# Designing a nanobody against glutaredoxin

The target was glutaredoxin: MSIRRSTSLQCENHSPDFEQETPSATKERIDALVKGNPVLLFMKGNKLFPQCGFSNTAVQILTTYNIDFETVDVLSDEAIRQGVKDYSQWPTIPQLYVAGEFVGGCDIMIEEYQNGNLAETIEKAKADMM

The starting nanobody, numbered sequentially along its chain, was: QLQLVETGGGLVKPGGSLRLSCVVSGFNISKYIMAWVRQAPGKELEWVSSIVIVLGTTYYEDSVKGRFTISTDNAKNTLYLQMSSLKPEDTAVYYCAREQEGDDGEEYAHWGQGTQVTVSS

Structure prediction before any mutation:
């Protein structure tokens, strides 16, 4: 059994507009974000106010490395929220990308933090930026 | 075989204290985010507290901050909830659970039978 915020109370109450984004346009935006940011975290909320425990855990792990990382709040962009799951073939948020490559969600980040591999991955990405 | 066993509940007066324990077998709690959740009579399950054991960081629902403390004994594979300044609104069955990522928030994949906490005059 899960404890969640109800999504059934979310109402899309605006008419279809002529600028409605297509799935392929969403994929291009995600690809640009992923390739344009050496360390990128798709999450619920932002660094200061994570909106779920898994997103908060991901932020806390990344913060231990004393690095700049970019975040994308999927709660403010439903197209990206759905599109990033297709982009990575991973069904959940958060999602970490390093040097344009998908690393994993929170459970994988915990494992890679514990074994030291995530530190190595991030250091390689930082060195390549310079 | 996964098993989580909660103990330590009981009847306590307002302002009192209890310590809940959750002994886990079948998996190593230090690899996961562990949580306490509760269900008051006639209400939905409510998240209470979580701990990211590898980081040593803890999180609390607003109404319990400053009153409840989540902790672990990793050698005993045991999760604790120290409750103080208990209020009648804390009356519930308390469960320990392993958190799991879900599409719409936290999900709880495994939990025990729960332990009853009753706060009454």
């Amino acid at each position: 059994m899960s404890i969640r915020r109800s999504t059934s109370l979310q109402c899309e109450n605006h008419s279809p507009d002529f600028e409605q984004e297509t799935p392929s346009a969403t994929k291009e935006r995600i690809d640009a974000l992923v390739k344009g940011n050496p360390v990128l975290l798709f999450m619920k909320g932002n660094k200061l106010f994570p909106q779920c425990g898994f997103s908060n855990t991901a932020v806390q792990i990344l913060t231990t490395y004393n690095i700049d990382f970019e975040t994308v709040d999927v709660l403010s962009d439903e197209a990206i929220r759905q599109g990033v799951k297709d982009y990575s073939q991973w069904p959940t948020i958060p999602q970490l990308y390093v040097a344009g490559e998908f690393v994993g969600g929170c459970d994988i980040m915990i494992e890679e933090y514990q074994n030291g591999n995530l530190a190595e991955t991030i250091e390689k990405a930082k060195a390549d930026m310079m | 075989q996964l098993q989580l066993v909660e103990t330590g509940g009981g009847l306590v007066k307002p302002g009192g204290s209890l310590r809940l324990s959750c002994v886990v077998s079948g998996f190593n709690i230090s690899k996961y985010i562990m949580a306490w959740v509760r269900q008051a009579p006639g209400k939905e399950l409510e998240w209470v507290s979580s701990i990211v054991i590898v980081l040593g960081t803890t999180y609390y629902e607003d109404s319990v901050k400053g009153r409840f403390t989540i902790s672990t004994d990793n050698a005993k594979n045991t999760l604790y909830l120290q409750m103080s300044s208990l209020k009648p609104e804390d009356t519930a069955v308390y469960y320990c659970a392993r958190e799991q990522e879900g599409d719409d928030g936290e999900e709880y994949a495994h939990w025990g039978q729960g332990t009853q906490v009753t706060v009454s005059s």

All structures and binding effects described here were computed, and none was measured.

1. The first design changed the binder's Val54 to Tyr, in the CDR2 loop, and was predicted to bind worse than the starting sequence. Neither version could be placed reliably on the target, so there were no contacts to explain why the large aromatic ring fared worse than the small branched side chain. The starting sequence remained the template, the best design so far and the basis for the next replacement.

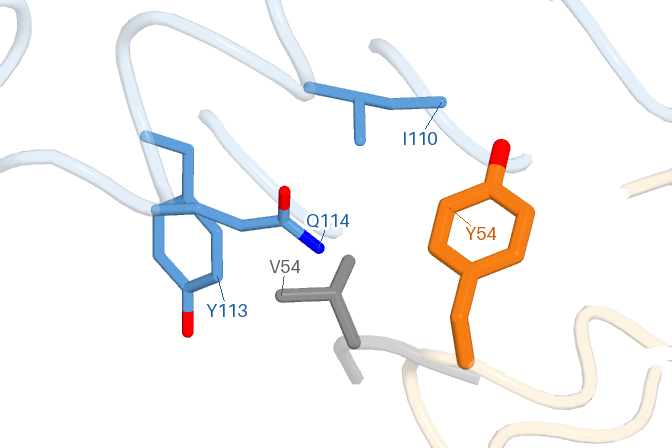
Val54 to Tyr, with the old side chain in gray, the new one in orange, and the target's Ile110, Tyr113 and Gln114 in blue. Each close-up shows one of several predicted models, with close polar atoms joined by dashes; the text follows the consensus of the predictions, so the two can differ.

2. Also in CDR2, Thr57 to Leu was predicted to be very helpful. With threonine, the nanobody had no well-defined position on glutaredoxin. With leucine it settled into place, and the new side chain lay against the target's own Thr57 and Gln60, about a helical turn apart. Leucine is longer than threonine and has no hydroxyl to satisfy, which may have let it cover this helix surface more effectively. This design became the template.

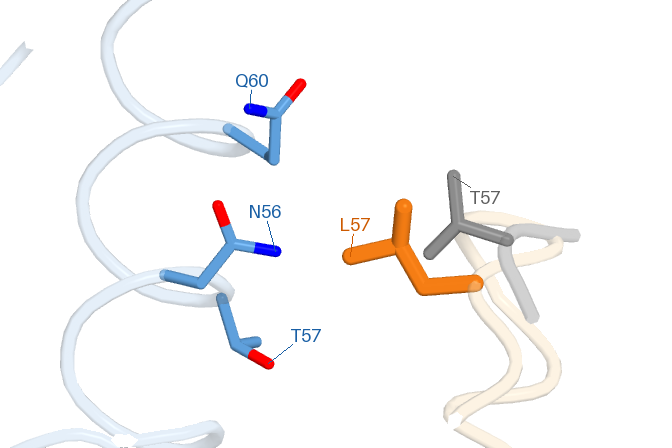
The binder's Thr57 to Leu, shown with the target's Asn56, Thr57 and Gln60.

3. In CDR3, Tyr108 to Ile was predicted to be harmful. The tyrosine had rested against Ile3, near the target's N-terminus, whereas isoleucine only grazed it. The binder's Glu99 also lost its packing against the target's Phe54. In this loop sequence, the smaller side chain apparently could not stand in for the ring, and the template kept Tyr108.

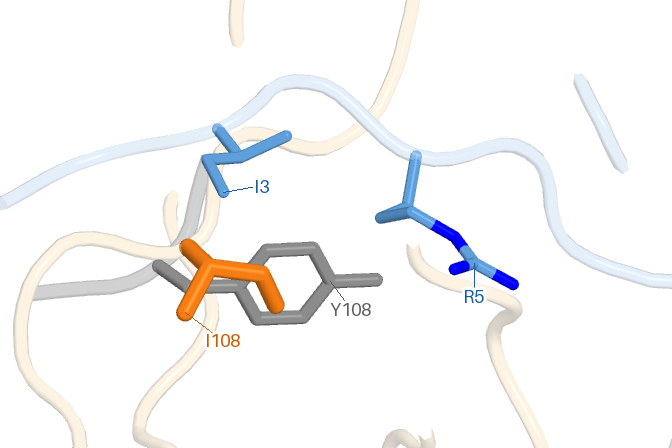
Tyr108 to Ile, shown with the target's Ile3 and Arg5.

4. The next design combined Gln100 to Ala, Asp103 to Tyr and Tyr108 to Ile, all in CDR3, and was predicted to bind worse. Gln100 had brushed the target's Phe54 and Asp107, and alanine kept only the faint contact with Phe54. Position 103 exchanged a salt bridge to the target's Lys85 for packing against Pro91, while Ile108 maintained contact with the target's Ile3. Losing the charge pair may have mattered, but the result could not be assigned to any one replacement. The set was dropped.

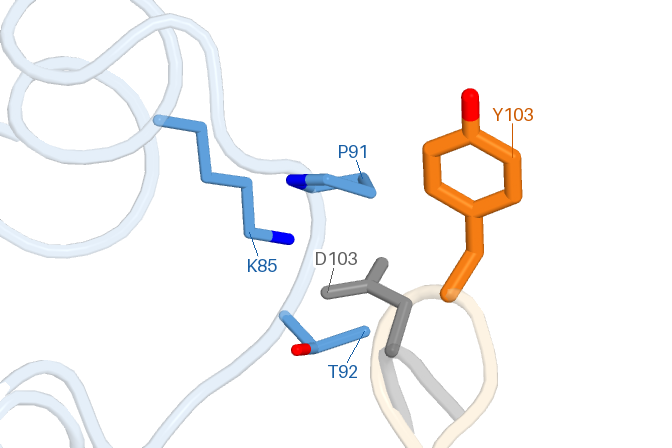
Asp103 to Tyr, shown with the target's Lys85, Pro91 and Thr92.

5. Glu107 to Leu, in CDR3, was predicted to be damaging and was not kept. The glutamate had only skimmed the target's Met1, and leucine found no lasting partner. Elsewhere, the binder's Tyr59 came away from the target's Gly53. A hydrophobic side chain offers little without a surface to bury itself against, and this one may also have disturbed how the nanobody sat.

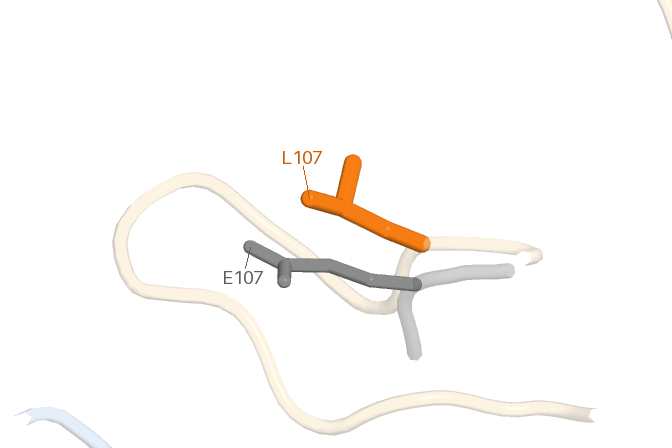
Glu107 to Leu, with the old binder overlaid on the new pose and no target residue near enough to draw.

6. Changing Val52 to Gln in CDR2 was predicted to be harmful. Valine had packed against the target's Thr57, whereas glutamine lay against its Ile110, and the binder's Ile33 lost contact with that same residue. In CDR3, Gly102 gained a backbone hydrogen bond to the target's Lys44 and Asp103 a salt bridge to Arg81, but these did not compensate. The longer, polar side chain probably disrupted a compact hydrophobic patch, and Val52 stayed.

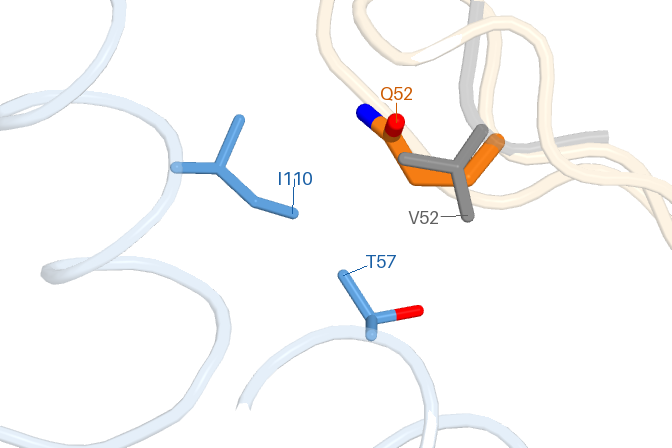
Val52 to Gln, shown with the target's Thr57 and Ile110.

7. With Glu107 to Trp in CDR3, the nanobody was predicted to bind worse. The large ring reached the target's Arg4, where glutamate had made only a glancing contact with Met1. Yet the binder's Tyr59 again lost its packing against the target's Gly53. Leucine and tryptophan shared that loss, suggesting that hydrophobic residues at 107 carried a cost elsewhere in the interface. The template retained its glutamate.

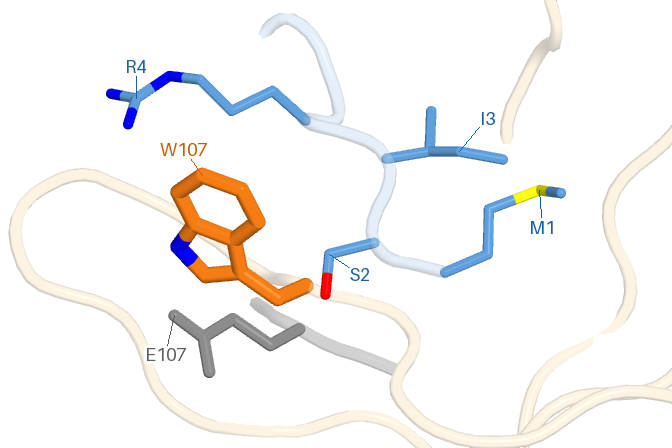
Glu107 to Trp, shown with the target's Met1, Ser2, Ile3 and Arg4.

8. The CDR2 replacement Val54 to Asn was predicted to be severely damaging. In the template, valine sat against Tyr113 and Gln114 on a target helix. With asparagine, the nanobody no longer had a dependable placement. The two side chains are similar in size, so the likely problem was putting a polar amide where a nonpolar surface had fitted. Tyrosine had also fared worse in the starting sequence, hinting that size mattered as well. Valine was kept.

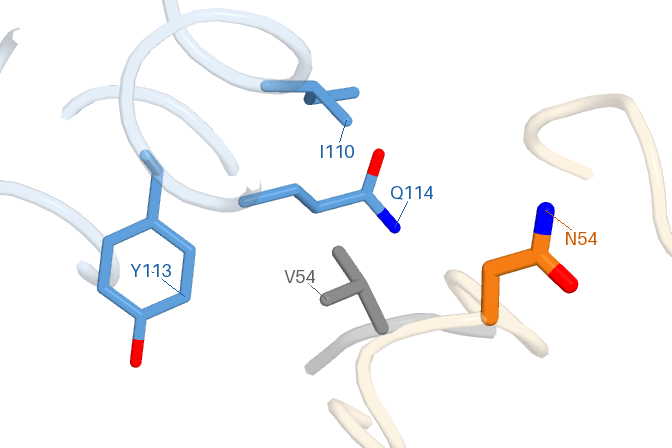
Val54 to Asn, shown with the target's Ile110, Tyr113 and Gln114.

9. Ser30 to Asp in CDR1, together with Glu101 to Arg and Glu106 to Arg in CDR3, was predicted to be harmful. Position 30 lost a backbone hydrogen bond to the target's Gln114. Glu101 had packed against the target's Phe54, Thr92 and Cys106, hydrogen bonding to Thr92 and the Cys106 backbone despite the nearby negative charge of Asp107. Arginine lay against Cys52 and Phe54, but gave up those bonds and met another like charge in the target's Lys44. Glu106 had touched Phe54 and formed a salt bridge with the target's Arg5, whereas Arg106 held on to nothing. The binder's Asp103 gained salt bridges to Lys44 and Arg81, but the losses seem to have outweighed them, and the template was unchanged.

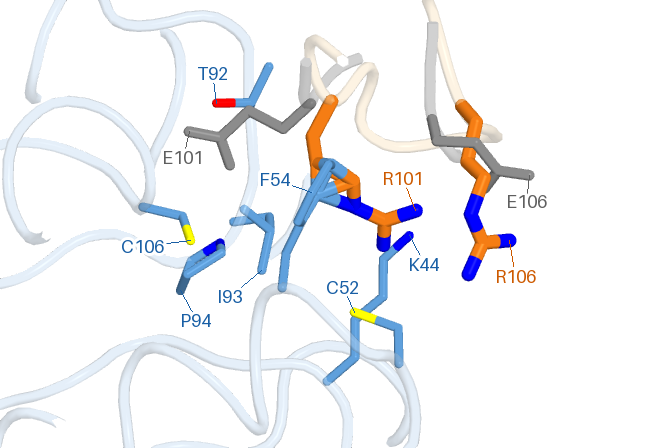
Glu101 to Arg and Glu106 to Arg, shown with target residues including Lys44, Cys52, Phe54, Thr92 and Cys106.

10. Leu57 to Ile, in CDR2, was predicted to be tolerated, with about the same result as the template. Isoleucine still packed against the target's Gln60, though no longer against its Thr57. Since isoleucine branches near the backbone just as threonine does, the original threonine's weakness was more plausibly its polarity or smaller size than its branching. With no clear gain, the template kept leucine.

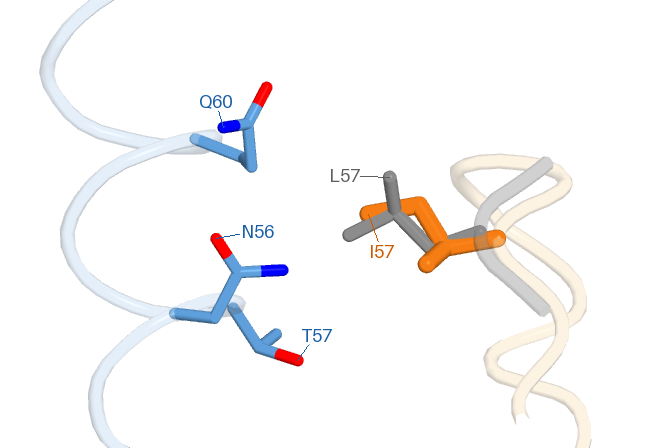
Leu57 to Ile, shown with the target's Asn56, Thr57 and Gln60.

11. A design carrying Lys31 to Thr in CDR1 was predicted to bind worse. Lysine had lightly touched the target's Ile110 and Gln114, and threonine packed against Glu111 instead. Farther away, the binder's Tyr59 lost its packing against the target's Gly53, as did the binder's Glu99 against Phe54. The new local contact may have come at the expense of the wider fit, and the replacement was set aside.

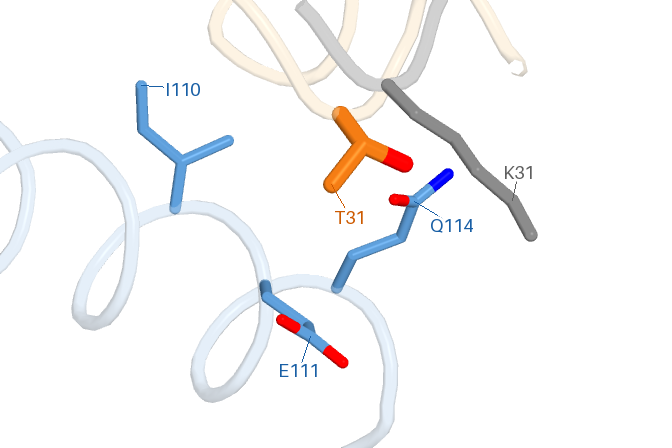
Lys31 to Thr, shown with the target's Ile110, Glu111 and Gln114.

12. Three aromatic replacements in CDR3, Glu101 to Phe, Asp103 to Tyr and Tyr108 to Trp, were together predicted to be very harmful. The template had hydrogen bonds from Glu101 to the target's Thr92 and Cys106, a salt bridge from Asp103 to its Lys85, and Tyr108 against its Ile3. The new design gave no trustworthy complex to compare with these and was discarded. Phenylalanine cannot make glutamate's hydrogen bonds, which is one possible cause, but the combined bulk could also have been responsible.

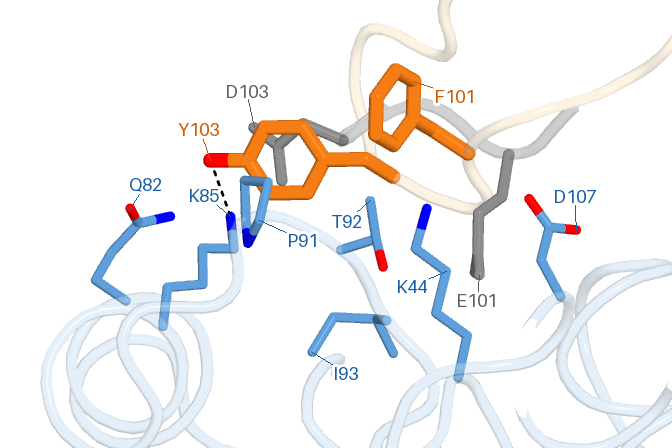
Glu101 to Phe and Asp103 to Tyr, shown with target residues including Lys44, Lys85, Pro91, Thr92 and Asp107.

13. Ser50 to Asp in CDR2, with Glu101 to Asp and Asp103 to Ser in CDR3, was predicted to be damaging. Position 50 lost its slight contact with the target's Arg5. Asp101 kept the hydrogen bond to the target's Thr92 but missed the Cys106 backbone, perhaps because aspartate is one carbon shorter. Ser103 gave up the salt bridge to Lys85 and only brushed Thr92. The whole nanobody shifted, bringing its Val54 against the target's Ile110 and its Leu55 against Gln60, while its Tyr59 lost the packing with Gly53 and a hydrogen bond to Thr57. No single cause could be isolated, and none of these replacements was carried forward.

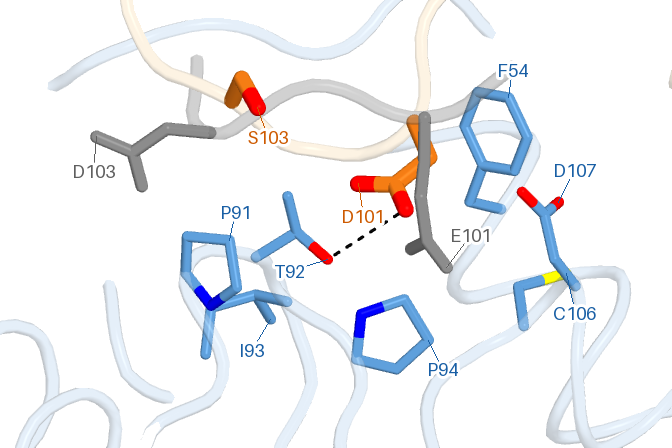
Glu101 to Asp and Asp103 to Ser, shown with target residues including Phe54, Pro91, Thr92, Cys106 and Asp107.

14. Combining Leu57 to Thr in CDR2 with Gln100 to Ala and Asp103 to Tyr in CDR3 gave a design predicted to bind far worse. It lacked a well-defined position on the target, so no new contacts could be read. Both CDR3 replacements had been compatible with a defined complex in design 4, which pointed, without proof, to the loss of leucine's packing against the target's Thr57 and Gln60. The template stayed as it was.

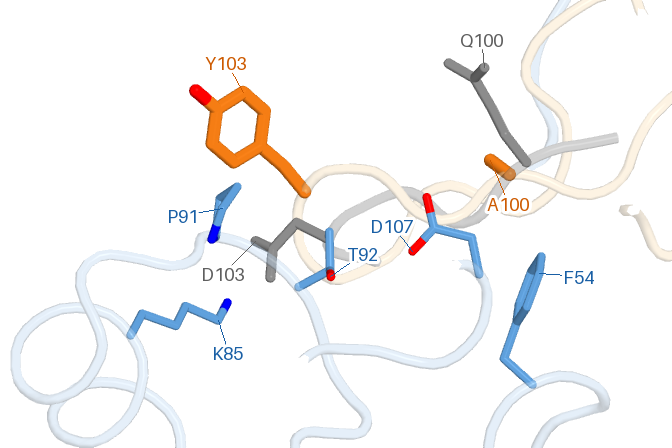
Asp103 to Tyr and Gln100 to Ala, shown with the target's Phe54, Lys85, Pro91, Thr92 and Asp107.

15. Lys31 to Leu in CDR1, with Tyr108 to Ile and Ala109 to Tyr in CDR3, was predicted to be highly advantageous. Leu31 packed against the target's Gln114, which lysine had only grazed. Position 108 moved from the target's Ile3 to Met1. Where alanine had made no steady contact, Tyr109 covered Ile3 and formed a hydrogen bond from its backbone to that of Met1. The binder's Glu101 and Asp104 also gained backbone hydrogen bonds to the target's Asp107 and Lys44, respectively, and Asp104 settled against Lys85. Ile108 had been unfavorable alone, so the neighboring tyrosine may have taken over the old ring's role, though the credit belonged to the set as a whole. All three replacements entered the template.

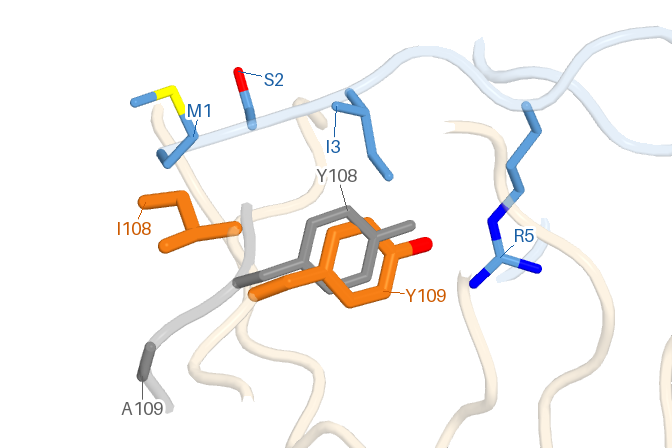
Tyr108 to Ile and Ala109 to Tyr, shown with the target's Met1, Ser2, Ile3 and Arg5.

16. On this template, Asp103 to Tyr in CDR3 was predicted to be helpful. The aspartate now lay against the target's Pro91, without its earlier salt bridge to Lys85. Tyrosine packed against both residues, plausibly because a flat ring suits proline and the hydrocarbon stretch of lysine. Some packing was lost elsewhere: the binder's Leu45, Asp104 and Trp111 no longer rested on the target's Ile3, Lys85 and Met1, respectively. Tyr103 had appeared in three unfavorable combinations, but here it came alone and had no salt bridge to displace. It was kept.

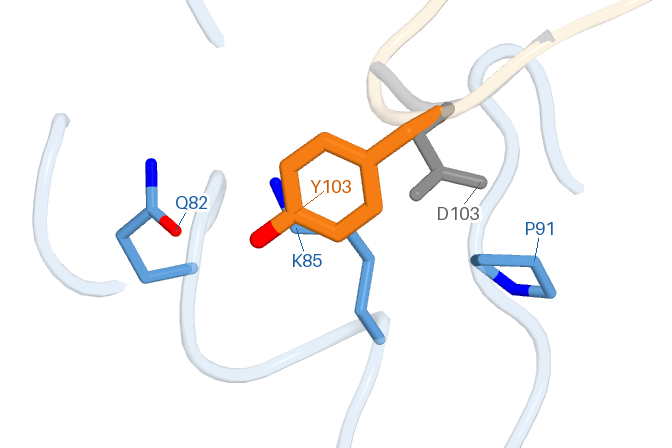
Asp103 to Tyr, shown with the target's Gln82, Lys85 and Pro91.

Design 16 was the best overall and was predicted to bind far better than the start, with a confidently modelled interface. It carried Lys31 to Leu, Thr57 to Leu, Asp103 to Tyr, Tyr108 to Ile and Ala109 to Tyr.

Its sequence was: QLQLVETGGGLVKPGGSLRLSCVVSGFNISLYIMAWVRQAPGKELEWVSSIVIVLGLTYYEDSVKGRFTISTDNAKNTLYLQMSSLKPEDTAVYYCAREQEGYDGEEIYHWGQGTQVTVSS

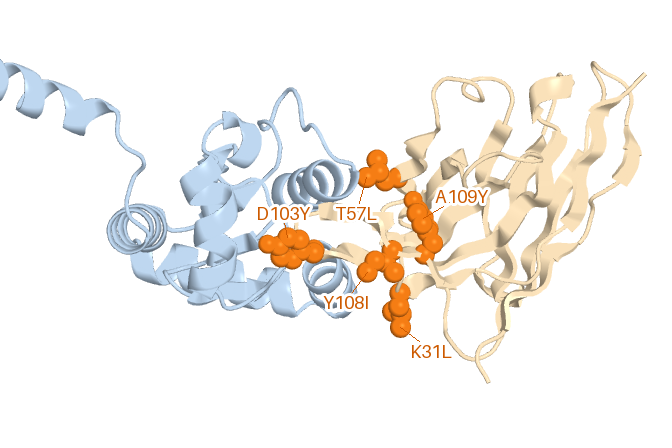
The whole final complex, with the target in pale blue, the binder in pale orange and the side chains that differ from the start as orange spheres.

Against this target, the predictions favored aliphatic side chains along the helices. The clearest case was binder position 57, where leucine or isoleucine suited the surface around the target's Gln60. Valine was preferred at 52, against the target's Thr57 and Ile110, and at 54, against Tyr113 and Gln114. The binder's Leu31, Ile33 and Leu55 extended this nonpolar surface, while its Tyr59 hydrogen bonded to the target's Gly53, Asn56 and Thr57. Positions 33, 55 and 59 were never varied, so their roles rested on modelled contacts alone.

In CDR3, the predictions favored a mix of acidic and aromatic residues. Glu101 reached the backbone of the target's Cys106 and Asp107, and joined Glu99 and Glu107 around its Phe54, while Asp104 formed salt bridges with its Arg81 and Lys85. Tyrosine at 103 suited the target's Lys85 and Pro91 once Leu31, Ile108 and Tyr109 were in place. That trio was favored as a group, although its contacts with the target's N-terminus were not among the main ones in the final complex.

The choices to avoid, by the same predictions, were polar residues at binder positions 52, 54 and 57, threonine at 31, hydrophobic residues at 107, and isoleucine at 108 on its own. Combinations that shortened Glu101, made it aromatic or reversed its charge were also disfavored.